The starting design is a nanobody set against a DUF4279 domain-containing protein from Luteibacter. All structures and binding outcomes here are computational predictions, not assay results.

Target: MTISVSLRIFSQDLTAADIVASLNLTPTRQWTKGEIRTAPSGRVLDGVWENTYVTFRLMDGQRIGLADALSSCVRQLDHLASVLDKLRQRGAKTELFVGWFLDKDGGDALPSDLLVALSNLGLDLSLDVYTADTHSKAHP

Starting nanobody: QVQLQESGGGLVQAGGSLRLSCAASGSDDDDDAMGWYRQAPGKQREFVAISMMSITFEAGSVKGRFTISRDNAKNTVYLQMNSLEPEDTAVYYCNVKVMHDGYWGQGTQVTVSA

A model of the two together, with the target as the first chain:
């Protein structure tokens, strides 16, 4: 199985610069609410950004299980628990966004101590799951 | 709001090739998943391929024949379909996930004749 994880921060009130400075991480993509929308190339798009958004890639395409991937991300972010909480107190939404790519049907167990650690960081967990094996399984 | 513009479908003989394109407006992060699903008449829609970050991922039934690629500057995803077989006949749908919502194109017909 292959895993990608990003830390995503959304806000209606903060600027991307404020969020980036608070976390002292290198962002992958960012914009501030109200700025003219642009593609990554700089090409002008229609309209303005409706929210502030910052993303930080924590893991890109690693061949590990989901529990191990999340444990690694928790260790990487552990020192930022207070900063993340302050961002949320100012109305930001904070999540781990997971791409989970399975060669065939399967799963992973998330240990209870990992779930506690995620909860202590206050991070929502967003899962996108893709399975390469498309032939039929038992039906209800 | 995301709007999708699909192109590239058509009729082709077995062994032939087609290239599908899907341009997305409102999907402005290469962390957003963009890809393709297909639905043959009387069958359930099935996963074909997806692009997310540095990952490309194809269904086992098309691996080696279909290749997904993405041009983030154009917000466009491509599906190169080689060695087409009659069993590949379906409506192909572009799919983009933005935030926690999935968005679908209108579909483009691919028909592979024997």
């Amino acid at each position: 199985m292959t895993i990608s994880v990003s830390l995503r921060i959304f806000s209606q009130d903060l600027t991307a610069a404020d969020i980036v400075a608070s976390l002292n991480l290198t962002p992958t993509r960012q914009w501030t609410k109200g700025e003219i929308r642009t593609a990554p190339s700089g090409r002008v798009l229609d309209g303005v950004w409706e929210n502030t958004y910052v993303t930080f890639r924590l893991m890109d395409g690693q061949r590990i299980g989901l529990a191990d991937a999340l444990s690694s991300c928790v260790r990487q972010l552990d020192h930022l628990a207070s900063v993340l909480d302050k961002l949320r107190q100012r109305g930001a939404k904070t999540e781990l966004f997971v791409g989970w790519f399975l060669d065939k049907d399967g799963g992973d167990a998330l240990p209870s101590d990992l779930l506690v650690a995620l909860s202590n960081l206050g991070l929502d967990l967003s899962l996108d799951v893709y399975t390469a094996d498309t032939h039929s399984k038992a039906h209800p | 709001q995301v709007q999708l513009q699909e192109s590239g479908g058509g009729l082709v003989q077995a062994g032939g090739s087609l290239r599908l394109s899907c341009a997305a407006s409102g999907s402005d992060d290469d962390d957003d998943a963009m890809g393709w699903y297909r639905q043959a008449p009387g069958k359930q829609r099935e996963f074909v391929a997806i692009s997310m970050m540095s990952i490309t991922f194809e269904a086992g039934s098309v691996k080696g024949r279909f290749t997904i690629s993405r041009d983030n500057a154009k917000n466009t995803v491509y599906l190169q379909m080689n060695s087409l077989e009659p069993e590949d006949t379906a409506v192909y749908y572009c799919n983009v996930k933005v935030m926690h919502d999935g968005y679908w194109g209108q579909g483009t017909q691919v028909t592979v004749s024997a």

Numbering runs sequentially along each chain, not by an antibody scheme. The binder lies across the target's strands. In its CDR1, D28 and D30 to D32 form salt bridges with target R37, R57 and R8. In CDR2, M52, I55 and F57 gather around target F101, while S54 hydrogen-bonds to target D60. CDR3 reaches target F10, E95 and S126. Each trial is compared with the parent sequence, the best design so far.

Trial 1 changes D to E at position 30, F to Y at 57 and K to R at 97. Binder D30 pairs with target R57, F57 rests against target F101, L102 and Y130 to A132, and K97 grazes target D128 and Y130. The combination is predicted to weaken binding and is dropped. E30 keeps the salt bridge and R97 gains one with target D128, but Y57 hydrogen-bonds to target T2 and retains only F101 of its old partners. That lost packing may outweigh the polar gains.

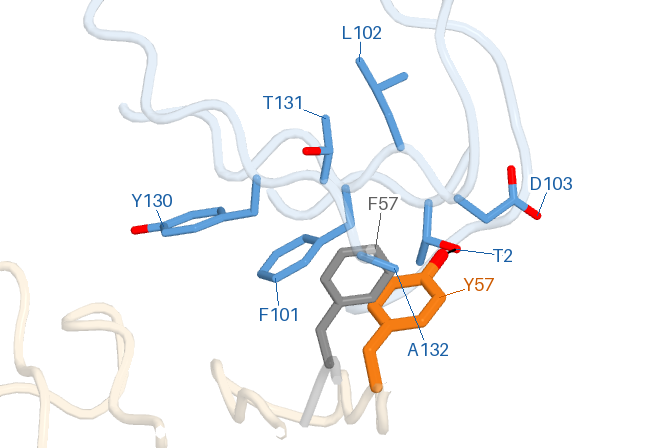
F to Y at binder position 57 near target T2, F101 and Y130, with the old side chain gray, the new one orange and target residues blue. Here and below, any dashes link polar atoms that lie close in one sampled model; a bond that most other predictions lack is treated as absent in the text.

Trial 2 changes K to H at position 97, where the lysine only skims target D128 and Y130. Predicted binding is essentially unchanged, so the parent sequence stays. H97 hydrogen-bonds to both, but binder D32 loses its salt bridge to target R8, perhaps cancelling the gain.

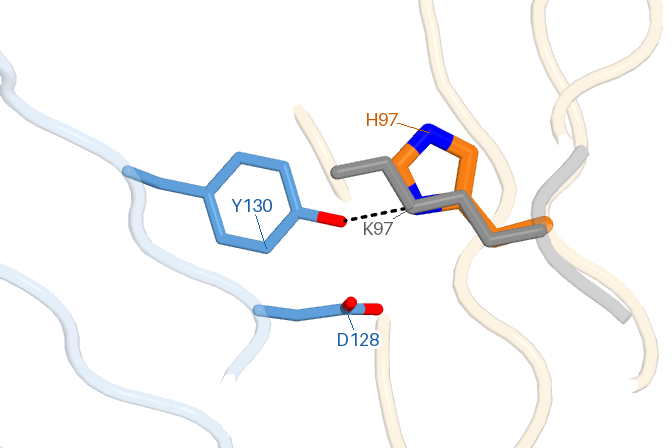
K to H at binder position 97, beside target D128 and Y130.

Trial 3 changes M to N at position 53, S to H at 54 and K to I at 97. Binder M53 lies against target S4, R57 and D60, S54 bonds to D60 through backbone and side chain, and K97 makes little contact. These changes are predicted to weaken binding greatly and are discarded. N53 and H54 both hydrogen-bond to target D60, and I97 remains marginal. The methionine's packing and the backbone bond at 54 are gone, which may explain why the binder shifts.

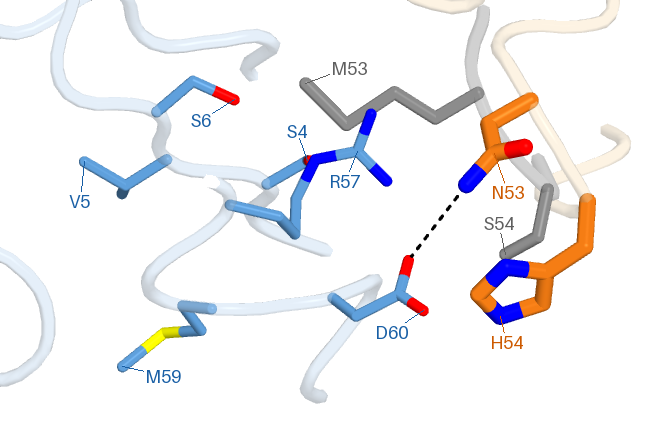
M to N at binder position 53 and S to H at 54, near target S4, R57 and D60.

Trial 4 changes D to M at position 28, F to Y at 57 and A to Y at 59. Binder D28 contacts target R29, W31, R37 and W49, F57 covers the patch around target F101, and A59 brushes target A132. Binding is predicted to weaken sharply, and the parent sequence stands. The binder moves, and M28 keeps only a backbone bond to target R29. Both tyrosines meet target A132, with Y57 bonding to target D103. Again, a hydroxyl at 57 seems to draw the ring off its hydrophobic seat.

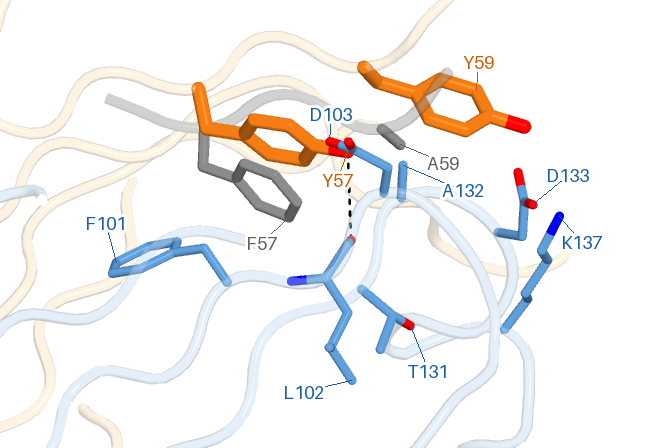
F to Y at binder position 57 and A to Y at 59, near target F101, D103 and A132.

Trial 5 changes D to F at position 31, M to L at 52 and I to V at 55. Binder D31 bonds to target S6, T55 and R57, M52 sits on target F97, G99 and F101, and I55 meets target G61 and F101. The set is predicted to strengthen binding and becomes the parent sequence. L52 keeps the methionine's partners, V55 keeps target F101, and F31 just grazes target R29. Binder D30 now bonds to target R29, and D32 to target Y53. A better-seated CDR1 or the less flexible leucine could help, but the changes cannot be separated.

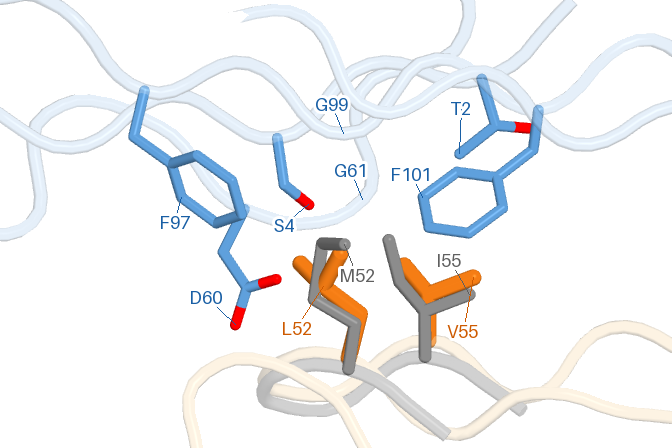
M to L at binder position 52 and I to V at 55, near target F97, G99 and F101.

Trial 6 changes D to F at position 28, which by now only brushes target A39 and P40. This single change is predicted to strengthen binding and is carried forward. F28 has no lasting contact, but binder D30 moves onto target W31 and W49, and D29 takes over the backbone bond to target R29. The benefit is probably indirect, through the shape of CDR1.

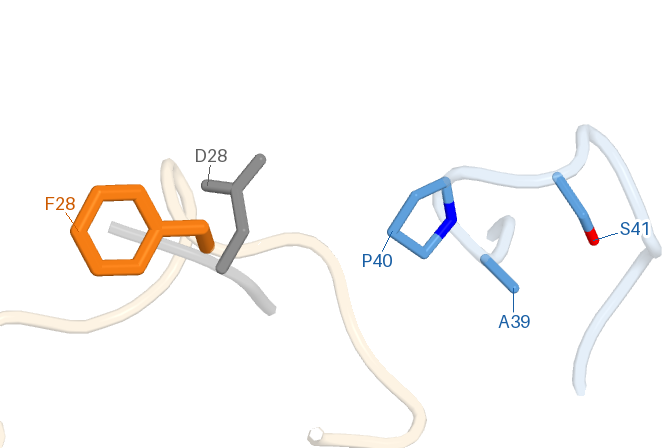
D to F at binder position 28, near target A39, P40 and S41.

Trial 7 changes D to E at position 30, where the aspartate leans on target W31 and W49. Predicted binding holds about level, and the change is not kept. The longer E30 reaches target R37 for a salt bridge but leaves W31, apparently an even trade.

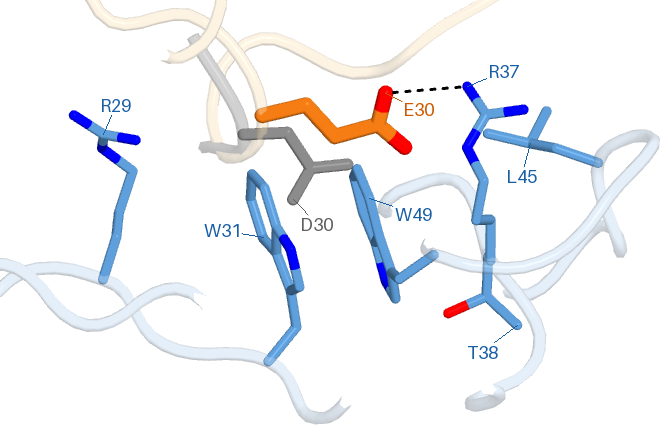
D to E at binder position 30, among target W31, R37 and W49.

Trial 8 changes D to E at position 30, S to T at 54 and G to D at 102. Binder D30 touches the two target tryptophans, S54 bonds to target D60, and G102 has no stable partner. No real difference in binding is predicted, so the parent sequence remains. E30 holds both tryptophans and target R37, T54 preserves the serine's bonds, and D102 stays free. Binder K97 loses a hydrogen bond to target Y130, possibly offsetting the new salt bridge.

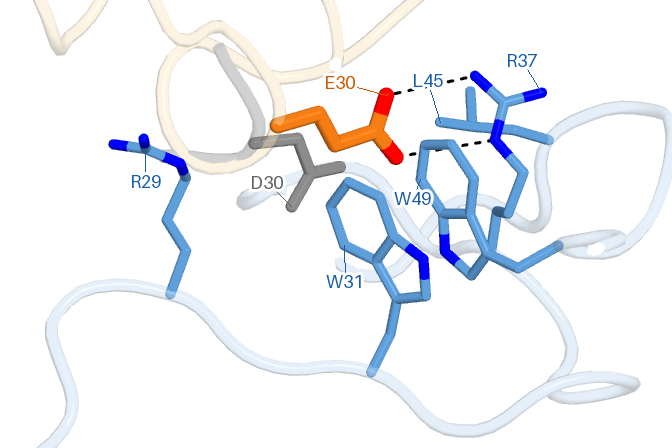
D to E at binder position 30, with target R29, W31, R37 and W49.

Trial 9 changes F to L at position 57, whose ring spans target F101, L102 and Y130 to A132. Leucine is predicted to weaken binding and is set aside. It keeps all those partners except L102. With the tyrosine variants, this suggests the patch prefers a broad ring with no polar tip.

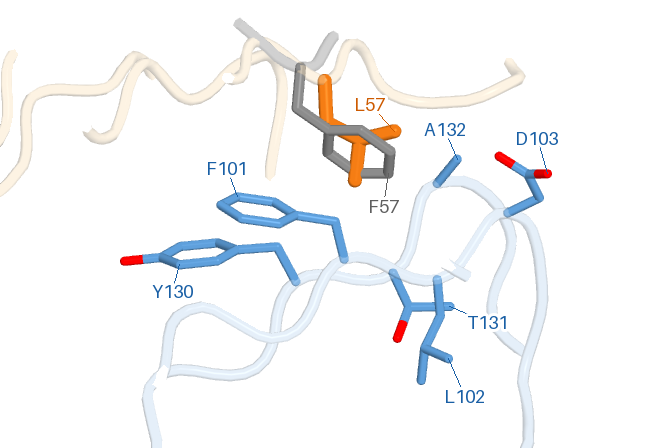
F to L at binder position 57, against target F101, L102, Y130, T131 and A132.

Trial 10 changes L to A at position 52, where the leucine nestles against target F97 and F101. Predicted binding weakens greatly, and leucine stays. A52 reaches only F101, the binder shifts, and its D30 leaves the target tryptophans. A methyl group is probably too small to anchor CDR2 here.

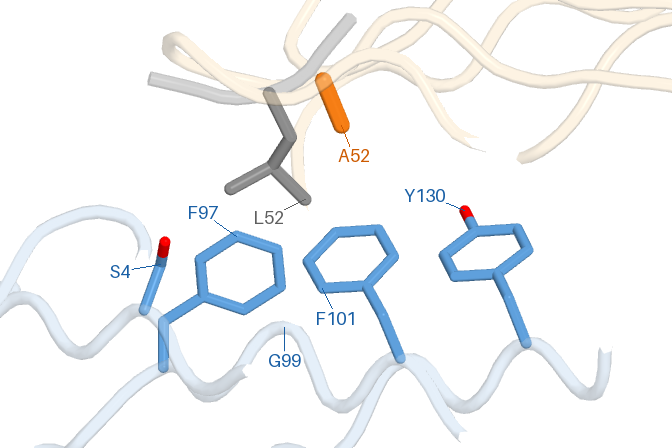
L to A at binder position 52, near target F97 and F101.

Trial 11 changes S to P at position 54, F to I at 57 and A to M at 59. Binder S54 bonds to target D60, F57 covers the target's F101 patch, and A59 skims target A132. The variant is predicted to weaken binding severely and is discarded. It yields no reliable placement, so its contacts cannot be read. Proline lacks both a hydroxyl and a backbone NH, and isoleucine lacks the ring, so either could contribute.

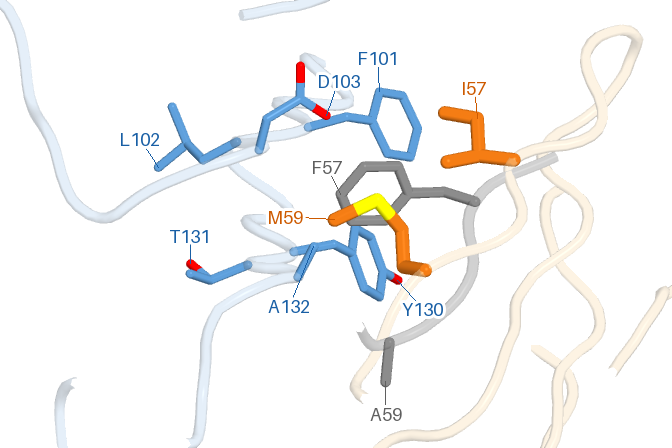
F to I at binder position 57 and A to M at 59, laid onto the parent's pose near target F101, Y130 and A132.

Trial 12 changes D to N at position 32. The aspartate forms salt bridges with target R8 and R29 and a hydrogen bond with target Y53. The amide is predicted to weaken binding markedly and is not kept. N32 holds none of these partners, and the binder slips. Since the two side chains are nearly the same shape, the negative charge is probably what matters.

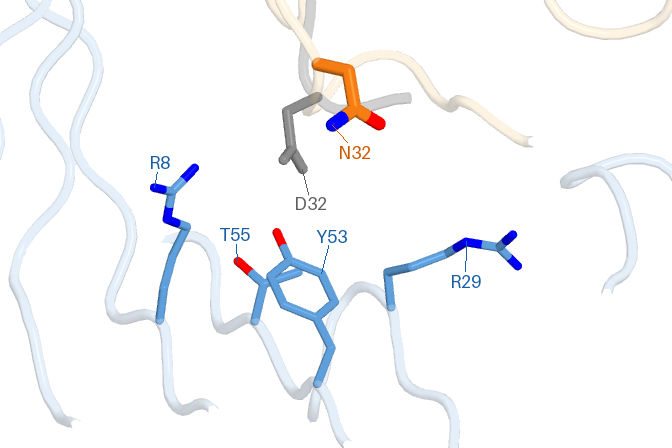
D to N at binder position 32, near target R8, R29 and Y53.

Trial 13 changes D to E at position 30, M to G at 99 and G to D at 102. Binder D30 rests on target W31 and W49, M99 touches target F10, W31 and Y53 and bonds to R8 through its backbone, and G102 is free. Together they are predicted to strengthen binding, giving a new parent sequence. E30 adds a salt bridge to target R37 and a hydrogen bond to W49, G99 keeps the backbone bond, and D102 remains free. Binder Q1 and V2 settle onto target W49, although K97 loses its bonds. The other two changes made no difference in trial 8, so glycine may be letting the binder sit closer, but it is never tried alone.

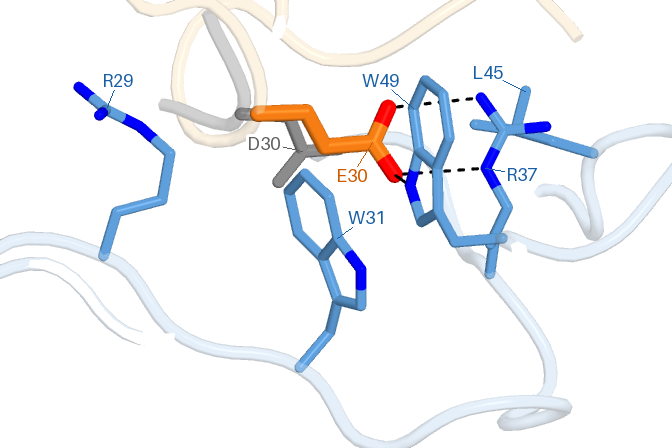
D to E at binder position 30, beside target W31, R37 and W49.

Trial 14 changes V to I at position 98, G to R at 99 and Y to R at 103. Binder V98 and Y103 flank target W49, V98 also meets target W31, and G99 bonds to target R8. The prediction is that binding weakens greatly, so none is kept. The binder shifts, I98 and R103 find no partners, R99 only skims target F10, and binder Q1 lets go. Added positive charge probably suits this arginine-rich surface poorly.

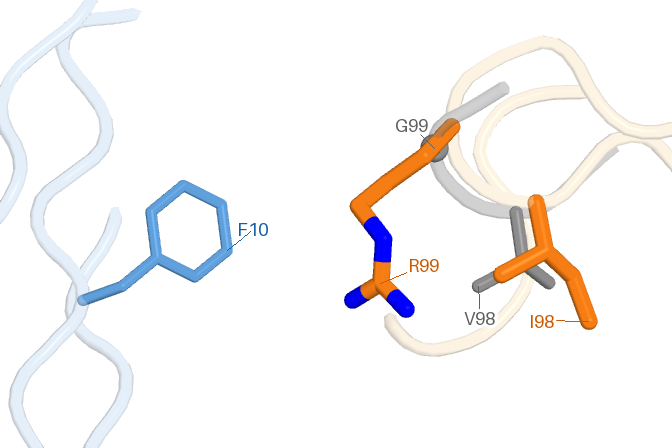
G to R at binder position 99 and V to I at 98, near target F10, with the old binder laid onto the new pose.

Trial 15 changes G to V at position 26, D to T at 32 and G to T at 99. Binder G26 grazes target R37 and L45, D32 holds target R8, R29 and Y53, and G99 bonds to R8. A large weakening of binding is predicted, and the parent sequence stands. V26 remains peripheral, T32 loses its contacts, and T99 trades the backbone bond for contact with target F10 and Y53. Given trial 12, the missing charge at 32 is a likely cause.

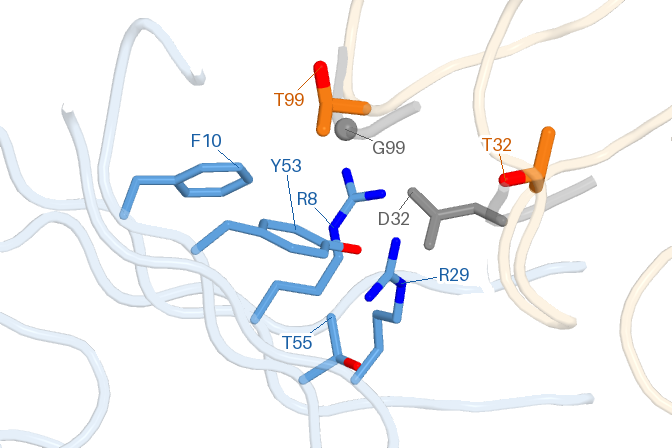
D to T at binder position 32 and G to T at 99, near target R8, F10, R29 and Y53.

Trial 16 changes E to D at position 30, L to A at 52 and V to Y at 98. Binder E30 and V98 share target W31 and W49, E30 also pairs with target R37, and L52 meets target F97 and F101. This set is predicted to weaken binding substantially and is dropped. D30 keeps target R37 but loses W31, Y98 exchanges target W49 for a bond to N51, and A52 scarcely reaches target F101. Trial 10 suggests the alanine could account for much of the loss.

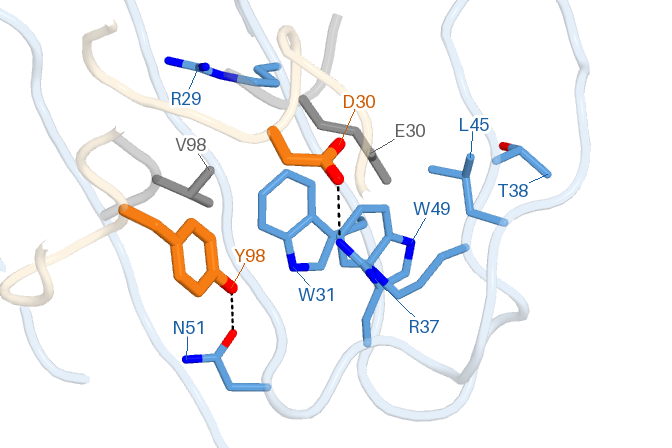
E to D at binder position 30 and V to Y at 98, near target W31, R37, W49 and N51.

Trial 17 changes L to F at position 52, S to Y at 54 and G to Y at 99. Binder L52 sits on target F97 and F101, S54 bonds to target D60, and G99 bonds to target R8. The three rings are predicted to weaken binding greatly and are not kept. F52 spreads from target S4 to Y130, Y54 reaches target R57, and Y99 meets target F10, W31 and Y53. Yet the binder shifts, losing the backbone bonds at 54 and 99 and its Q1 contacts. The added bulk probably disrupts the close fit.

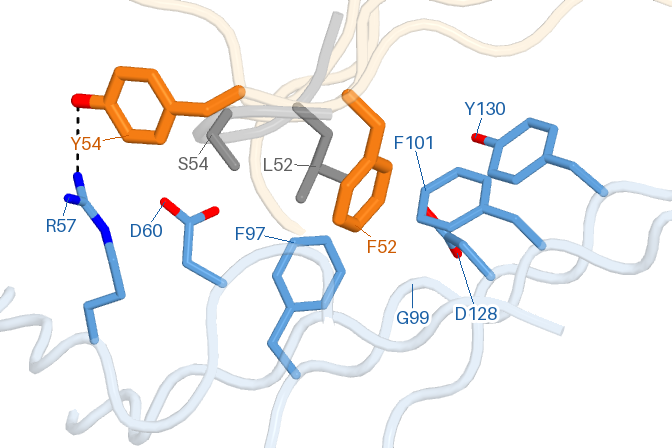
L to F at binder position 52 and S to Y at 54, near target R57, D60, F97 and F101.

The best design comes from trial 13 and is predicted to bind far more strongly than the start, with a confidently modelled interface. It carries new residues F28, E30, F31, L52, V55, G99 and D102.

Final nanobody: QVQLQESGGGLVQAGGSLRLSCAASGSFDEFDAMGWYRQAPGKQREFVAISLMSVTFEAGSVKGRFTISRDNAKNTVYLQMNSLEPEDTAVYYCNVKVGHDDYWGQGTQVTVSA

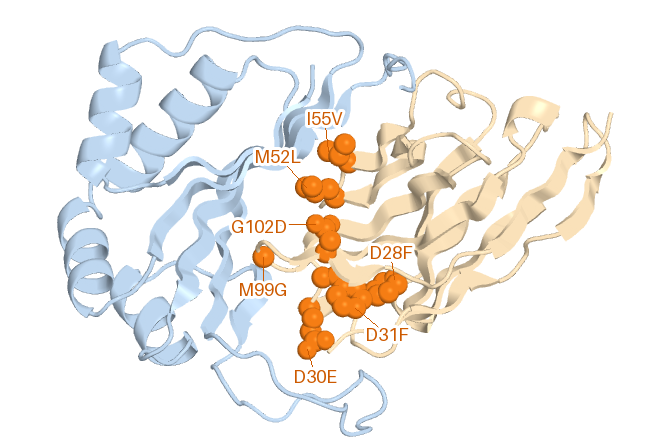
The final complex, with the target pale blue, the binder pale orange and side chains that differ from the start as orange spheres.

Against this target, the predictions favor three anchors, each supported by a single change: aspartate at binder position 32 between target R8 and R29, a medium-sized hydrophobic residue such as leucine at 52 against target F97 and F101, and phenylalanine at 57 across target F101, L102 and Y130 to A132. Phenylalanine at 28 also helps, apparently indirectly.

With less certainty, they favor methionine at 53, a small hydroxyl side chain at 54 for target D60, and glycine at 99 with its backbone bond to target R8. Binder Q1, V2, E30, V98 and Y103 together enclose target W49. The predictions argue against neutralizing position 32, shrinking 52 or 57 and, from combined changes only, adding a hydroxyl at 57, bulk at 54 and 99, or arginines in CDR3. Extra contacts seem to offer little when they disturb this fit.